# Mutating an antibody Fv against the acetolactate synthase II small subunit

The target is the acetolactate synthase II small subunit from Gammaproteobacteria.

Target sequence (residues written without a prefix): MRYQFEMTLRRAEGALVRVLGTTERRGFRPLTFEGAAGEDDDRWSLRMTVEGDRAASALQGQLAKLYDCLSVEVQPCR

Starting Fv (heavy chain H:, light chain L:, each numbered sequentially): VH: QVQLVQSGAEVKKPGASVKVSCKASGYTFTLYGIHWVRQAPGQGLEWMGYIYIGSGDTKYNEKFKGKATMTSDTSASTAYMELSSLRSDDTAVYYCARDDFGDPRILEYWGQGTTVTVSS VL: DIVMTQSPSTLSASVGDRVTITCKASQSIDDNLAWYQQKPGKAPKLLISDASTLESGVPSRFSGSGSGTEFTLTISSLQPDDFATYFCQQTDTTPLTFGQGTKLEIK

Predicted structure:
Amino acid sequence: MRYQFEMTLRRAEGALVRVLGTTERRGFRPLTFEGAAGEDDDRWSLRMTVEGDRAASALQGQLAKLYDCLSVEVQPCR
Amino acid sequence: QVQLVQSGAEVKKPGASVKVSCKASGYTFTLYGIHWVRQAPGQGLEWMGYIYIGSGDTKYNEKFKGKATMTSDTSASTAYMELSSLRSDDTAVYYCARDDFGDPRILEYWGQGTTVTVSS
Amino acid sequence: DIVMTQSPSTLSASVGDRVTITCKASQSIDDNLAWYQQKPGKAPKLLISDASTLESGVPSRFSGSGSGTEFTLTISSLQPDDFATYFCQQTDTTPLTFGQGTKLEIK
């Protein structure tokens, strides 16, 4: 199954690396990872597509715990 | 190589304050949270709260709000917890612990503990 | 708050025995469960995270299983070094909460 995650992060050292590390640790494979500084200079806006056999809510819950995560939303792909 | 070294044992009278230190080494201090966990004599473990070093944000277990204050000094790679208005039931071992990079609610490395004894 | 309940509170066993410790959560925590070992006068040591992931340097005789509300820690063949107190901890929701502990004693 493929899922698209949309996240807003506080712009801080380690924030982006932690998202990818958490994704792989939970058994999901990142397929695309696209990010830019948001309109607010202190935030990252991210879109990530992943593939995995576990429910998307499992990854969503883990990403939501991260210190620098301000929001996380998920949609199934295709 | 990750190491957390806490300050030594303290004996205090009721009403006093104590400040316990937790000096971190072997990792990038600002990337992690430092949690504090209490263990009263013969009892289990009780989570008190954390400080996320990167932002200075704190979260307290409601039970310890007003009792505990968590701070850090990034230039010294040291976290602190101050306990105010000490009572005899504050007698315990207080641990600091560093969380996991990918899950800030897993307590991966622990300090050796600091015994605080409150007696008249 | 999520209440974590361990059983048994005390377990007597001999070297070579297989032992199982159970931890129940008051609500579903998925696989958000850690196990710690604590010896007298020492800090807790993380053994298992995410219910079943063995931490680096922890002997393979330790294993964890479970999801939702019921979890187990198993030691397949007890060694003298394993006599200690064991705590589960839910990693799902703050405040973080621990089980009351299981003391594993030599028979």
């Amino acid at each position: 199954m493929r899922y698209q995650f949309e996240m807003t992060l506080r712009r801080a050292e380690g924030a982006l690396v932690r998202v990818l590390g958490t994704t792989e640790r939970r058994g999901f494979r990142p397929l695309t990872f696209e990010g830019a500084a948001g309109e607010d200079d202190d935030r990252w806006s991210l879109r990530m597509t992943v593939e995995g056999d576990r429910a998307a809510s499992a990854l969503q819950g883990q990403l939501a715990k991260l210190y620098d995560c301000l929001s996380v939303e998920v949609q199934p792909c295709r | 190589q990750v190491q957390l070294v806490q300050s030594g044992a303290e004996v205090k009278k009721p009403g006093a304050s104590v400040k316990v230190s937790c000096k971190a080494s072997g990792y990038t201090f600002t990337l992690y949270g430092i949690h504090w966990v209490r263990q009263a004599p013969g009892q289990g473990l009780e989570w008190m709260g954390y400080i996320y070093i990167g932002s200075g944000d704190t979260k307290y277990n409601e039970k310890f709000k007003g009792k505990a204050t968590m701070t850090s000094d990034t230039s010294a790679s040291t976290a602190y917890m101050e306990l105010s208005s000490l009572r005899s039931d504050d007698t315990a071992v207080y641990y600091c612990a560093r969380d996991d990079f990918g899950d800030p609610r897993i307590l991966e490395y622990w300090g050796q503990g600091t015994t605080v004894t409150v007696s008249s | 708050d999520i209440v974590m309940t361990q059983s048994p509170s005390t377990l007597s066993a001999s070297v070579g025995d297989r032992v199982t410790i159970t931890c129940k959560a008051s609500q579903s925590i998925d696989d958000n469960l850690a196990w710690y070992q604590q010896k007298p006068g020492k800090a807790p040591k993380l053994l298992i995270s995410d219910a079943s992931t063995l931490e680096s340097g922890v002997p393979s005789r330790f294993s964890g299983s479970g999801s939702g509300t019921e979890f187990t820690l198993t030691i397949s063949s007890l060694q003298p070094d394993d006599f200690a107190t064991y705590f589960c901890q839910q990693t799902d929701t703050t405040p973080l909460t621990f089980g009351q502990g299981t003391k594993l004693e030599i028979k």

All structures and effects on binding described here come from computation, and none has been measured.

1. The first variant combines H:Y52F and H:I106E. In the starting design, our initial template, H:Y52 lies against target Y67 and D68 and hydrogen-bonds to D68, while H:I106 only grazes R25. The pair is predicted to diminish binding. H:F52 contacts R18 and Y67 but has no hydroxyl to offer D68. H:E106 forms a salt bridge with R25, while the one between H:D103 and K65 disappears. The lost polar contacts may outweigh the new one, and the template stays.

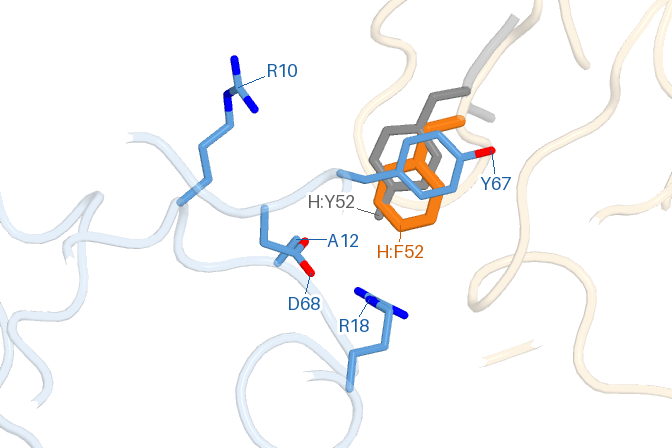
H:Y52F, with the old side chain in gray, the new one in orange, and target residues including R18, Y67 and D68 in blue. Each close-up shows one of several predicted models, with close polar atoms joined by dashes; the text counts only contacts that most of the models share.

2. H:Y52F now comes with L:N32D, which replaces an asparagine hydrogen-bonded to Q62 and K65. This variant scores below the template. L:D32 keeps the bond to Q62 and pairs with the positive charges of R26 and K65, but H:F52 touches only Y67, and H:D103 again loses K65. The shared removal of the tyrosine hydroxyl is a reasonable suspect, although neither variant tests it alone.

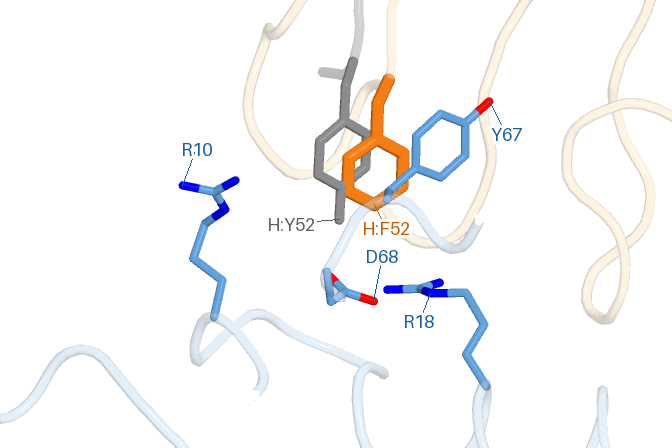
H:Y52F beside target R10, R18, Y67 and D68.

3. H:S55K lengthens a CDR-H2 serine that just reaches R10, and H:D103Y replaces the CDR-H3 aspartate paired with K65. Computed binding goes up, and both mutations enter the template. H:K55 extends along R10 and A12, hydrogen-bonds to the R11 backbone and forms a salt bridge with D42. H:Y103 rests on R25, while L:D92 takes over the pairing with K65. The larger side chains plausibly widen the interface, but their contributions cannot be separated.

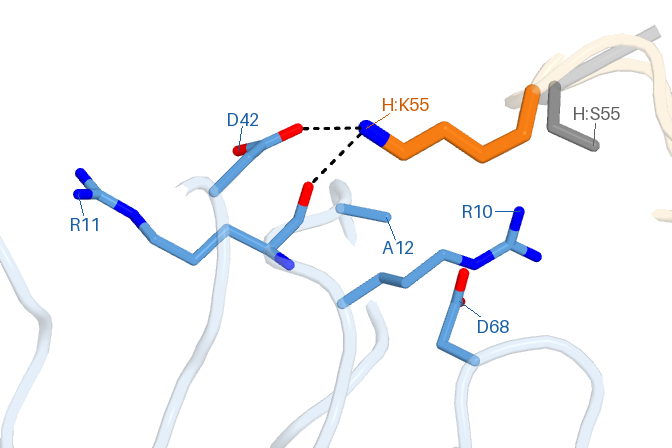
H:S55K with target R10, R11, A12 and D42.

4. H:Y50V puts a small, branched side chain in place of a ring that leans on Y67. It is predicted to destabilize the complex greatly and is dropped. Valine makes no consistent target contact, and the hydrogen bonds from H:H35 to Y67 and from H:Y52 to D68 vanish as well. The ring probably holds this target loop where neighboring residues can engage it, so shortening one side chain costs more than its own contact.

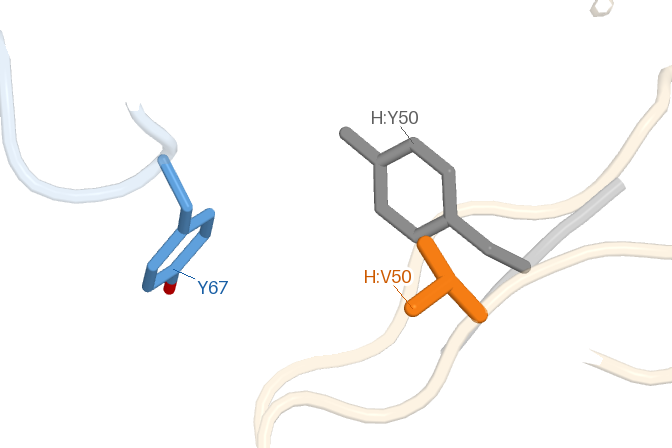
H:Y50V next to target Y67.

5. H:G33W introduces the largest side chain at a CDR-H1 glycine in marginal contact with Y67. The variant scores far below the template. Tryptophan does reach R18 and Y67, but Y67 loses its contacts with H:H35 and H:Y50, and D68 loses its bond to H:Y52. The glycine seems to leave room that this arrangement needs. An apparent gap at an interface is not always free to be filled.

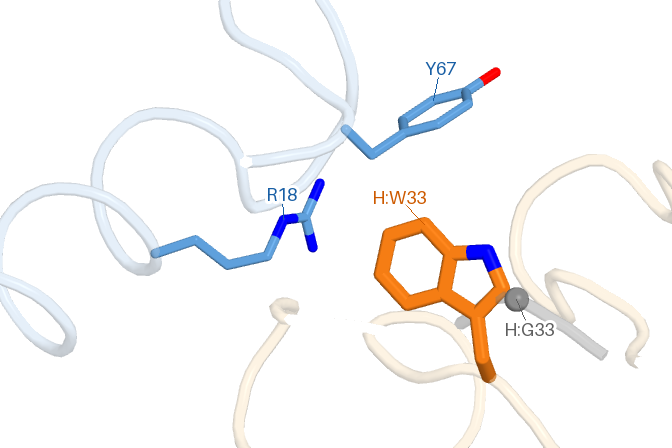
H:G33W with target R18 and Y67.

6. H:Y52R changes the tyrosine that contacts Y67 and D68, and L:D31A removes a carboxylate paired with R26 and R54. Computed binding goes down sharply, so neither is kept. H:R52 still lies against Y67 and forms a salt bridge with D68, but it also brings positive charge close to R10 and R18. L:A31 has no lasting partner. Repulsion at one site and lost attraction at the other could both contribute.

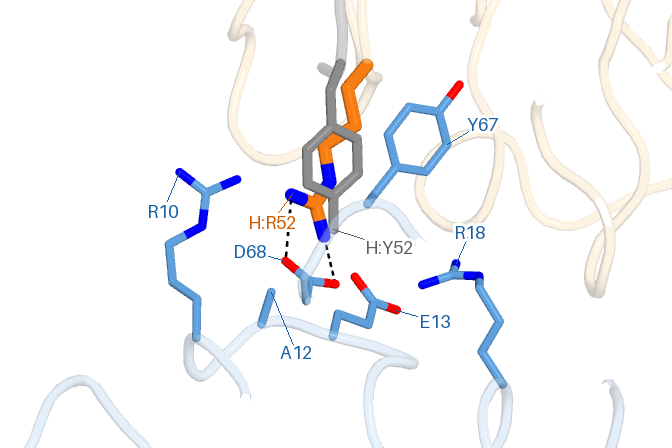
H:Y52R among target R10, R18, Y67 and D68.

7. H:R105Y replaces an arginine that sits against K65 despite their like charges. The variant scores about level with the template, which is retained. Tyrosine keeps the K65 contact without the charge, while H:P104 slips away from L66. Either the repulsion costs little, or its relief is offset by small shifts nearby.

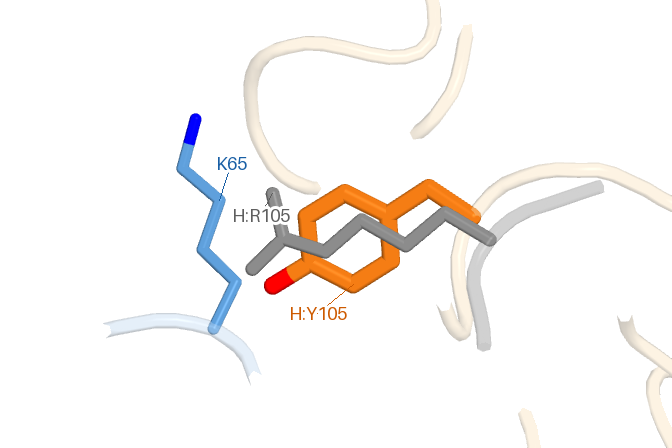
H:R105Y alongside target K65.

8. H:F101E alters a ring nestled against G14, V17 and R18, and L:D50W alters an aspartate that forms salt bridges with R25 and R26. Computed binding is essentially unchanged, and the pair is not adopted. H:E101 gives up the ring's packing and makes a backbone hydrogen bond to R25. L:W50 spreads over R25 and R26 and hydrogen-bonds to Q62. Gains and losses may cancel, so this does not show that either mutation is harmless alone.

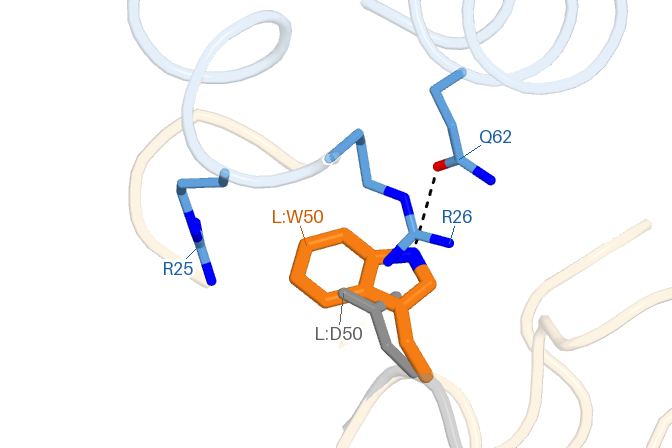
L:D50W with target R25, R26 and Q62.

9. H:G102L adds a side chain to a CDR-H3 glycine whose backbone hydrogen-bonds to T22. The mutation is predicted to boost binding and joins the template. Leucine settles against R18, G21 and R25 on a target helix. Because G21 has no side chain, it probably leaves a hollow that leucine can fill, flanked by the nonpolar stems of the arginines. Here the gain can be assigned to a single mutation.

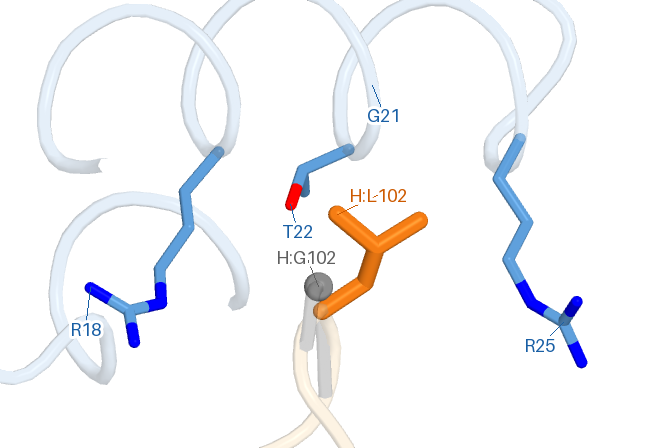
H:G102L with target R18, G21, T22 and R25.

10. H:K55S and H:Y103D reverse the mutations of variant 3. In the template, H:K55 contacts R10 and the R11 backbone, and H:Y103 lies against R25 and Q62. Computed binding holds roughly steady, and the template keeps its lysine and tyrosine. The restored serine only skims R10, and the aspartate only skims R25 and Q62, while H:D100 regains a salt bridge with R25. The earlier pair seems to matter less with H:L102 present, a reminder that a mutation's value can depend on its background.

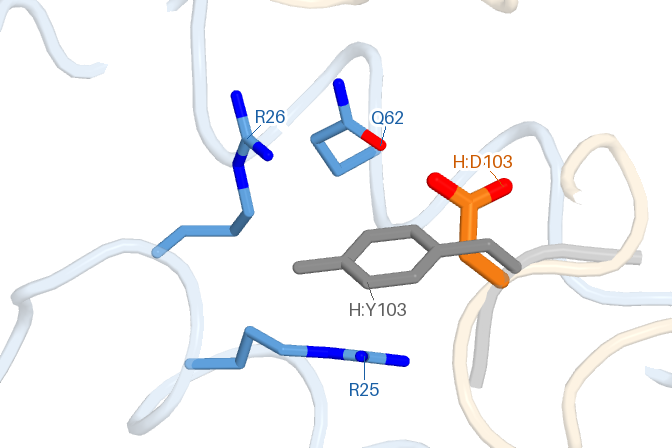
H:Y103D near target R25, R26 and Q62.

11. L:T91W enlarges a CDR-L3 threonine that now has little contact with K65. It is predicted to leave binding about the same and is not carried forward. Tryptophan covers Q62 and K65, and R25 picks up polar contacts with H:D100 and L:S49. The contacts do not explain why these additions bring no benefit.

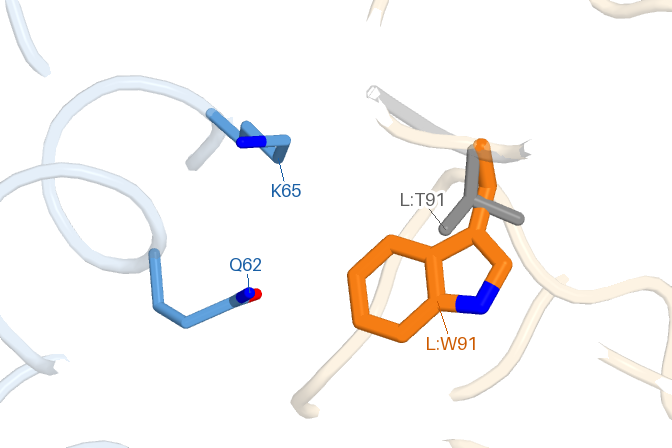
L:T91W beside target Q62 and K65.

12. H:Y52M puts a flexible side chain in place of the ring that touches Y67 and hydrogen-bonds to D68. Computed binding goes down, and the tyrosine stays. Methionine reaches Y67 but leaves D68 unengaged. This single mutation supports what the phenylalanine and arginine variants suggest: the site seems to favor an uncharged ring that can also donate a hydrogen bond.

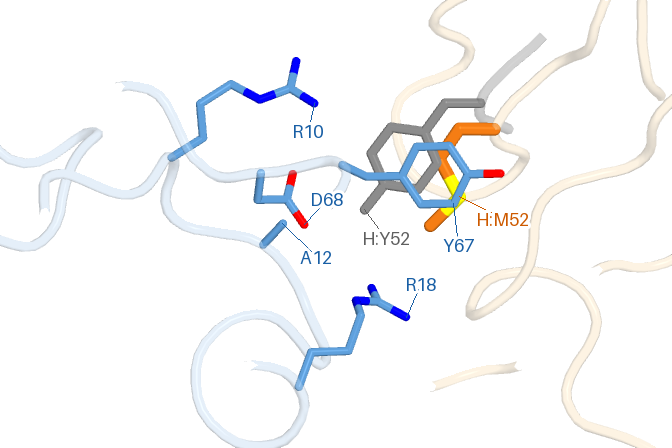
H:Y52M with target R10, R18, Y67 and D68.

13. H:Y52G removes that same side chain entirely, and H:D99K reverses the charge of an aspartate that touches and hydrogen-bonds to Y67. The variant scores far below the template and is discarded. The prediction cannot place this Fv reliably on the target, so no new contacts can be described. Taking two partners away from Y67 at once may undermine the site that orients the antibody.

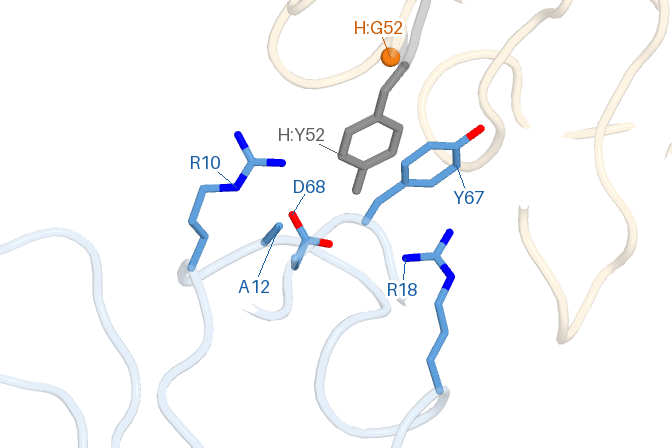
H:Y52G, superimposed on the template's pose, with target R10, R18, Y67 and D68.

14. H:G33A adds a methyl group to the glycine at the edge of Y67, and H:K55D replaces the lysine that contacts R10 and the R11 backbone. Together they are predicted to destabilize the complex, leaving the template unchanged. H:A33 now presses on Y67. H:D55 forms a salt bridge with R10, but H:D57 loses its own, so R10 merely changes partners. Crowding at Y67, loss of the R11 bond, or both could be responsible.

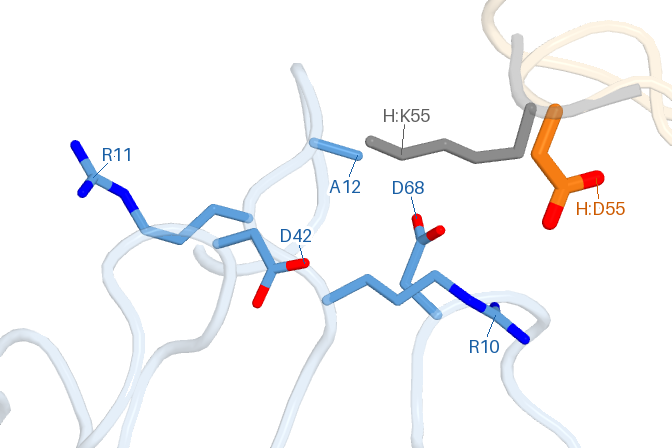
H:K55D with target R10, R11, A12 and D42.

15. H:Y103D replaces the ring lying on R25 and Q62, and L:D92K reverses the charge of an aspartate that now only brushes K65. This variant scores above the template and takes its place. H:D103 lies against K65 and forms a salt bridge with it, whereas L:K92 remains peripheral. H:P104 also meets K65, H:D100 pairs with R25, and H:Y52 gains a hydrogen bond to R18. Removing a competing carboxylate may steer K65 toward H:D103. That would fit variant 10, where L:D92 remains and this bridge does not form, although the starting design has the bridge with both aspartates present. Neither mutation can be credited alone.

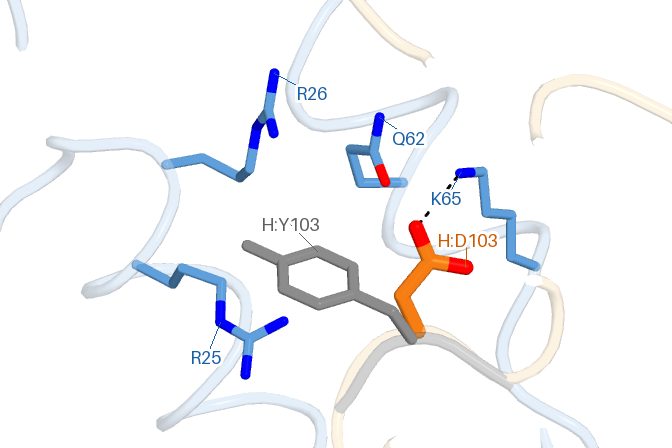
H:Y103D with target R25, R26, Q62 and K65.

16. H:G33Y and H:L102Y place tyrosines at the glycine bordering Y67 and at the leucine that contacts R18, G21 and R25. The pair is predicted to diminish binding substantially and is dropped. H:Y102 preserves the helix contacts, including a backbone hydrogen bond to T22. H:Y33 touches Y67 and bonds to its backbone, but H:H35 and H:Y50 lose Y67, and the bond from H:Y52 to D68 breaks. The same losses follow H:G33W alone, which makes bulk at H:G33 the likelier cause.

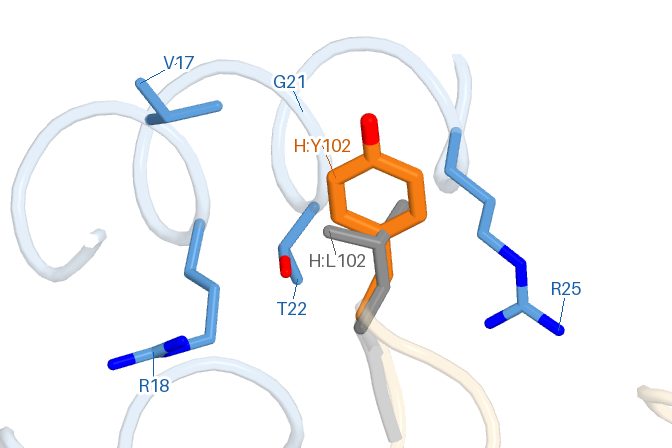
H:L102Y with target V17, R18, G21, T22 and R25.

The best design overall is variant 15, which scores far above the starting Fv and has a confidently predicted interface. It carries H:S55K, H:G102L and L:D92K, with H:D103 back to its original identity.

Final sequence: VH: QVQLVQSGAEVKKPGASVKVSCKASGYTFTLYGIHWVRQAPGQGLEWMGYIYIGKGDTKYNEKFKGKATMTSDTSASTAYMELSSLRSDDTAVYYCARDDFLDPRILEYWGQGTTVTVSS VL: DIVMTQSPSTLSASVGDRVTITCKASQSIDDNLAWYQQKPGKAPKLLISDASTLESGVPSRFSGSGSGTEFTLTISSLQPDDFATYFCQQTKTTPLTFGQGTKLEIK

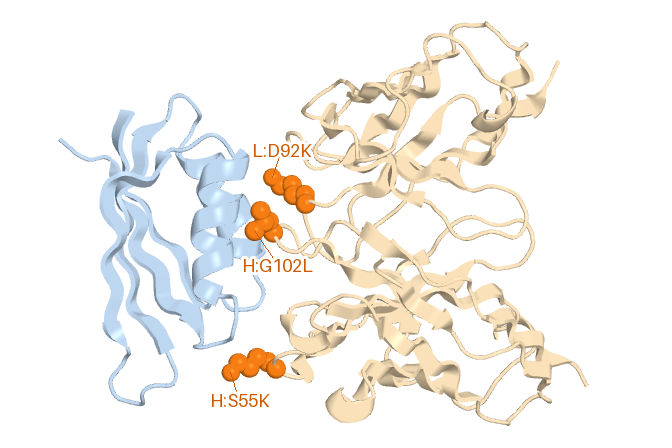
The whole final complex, with the target in pale blue, the Fv in pale orange, and side chains that differ from the start as orange spheres.

Above all, the predictions favor a closely fitted site around target Y67 and D68. H:H35 and H:D99 hydrogen-bond to Y67, H:Y50 supplies an aromatic wall, and H:Y52 offers both a ring and a hydroxyl, while H:G33 leaves room. On the target helix, they favor a hydrophobic side chain such as H:L102 over G21, with H:F101 alongside on V17 and R18.

Elsewhere, the favored design meets the target's basic residues with carboxylates: H:D57 at R10, H:D100 at R25, H:D103 at K65, L:D31 at R26 and R54, and L:D50 at R26. H:K55 reaches the R11 backbone and L:K92 sits at the margin, though neither is tested alone.

The changes to avoid, according to these predictions, are bulk at H:G33, a small side chain at H:Y50 and replacement of H:Y52. Extra aromatic rings near K65 bring no clear computed gain, and a new salt bridge is unlikely to help if it displaces an existing one or comes with disruption around Y67.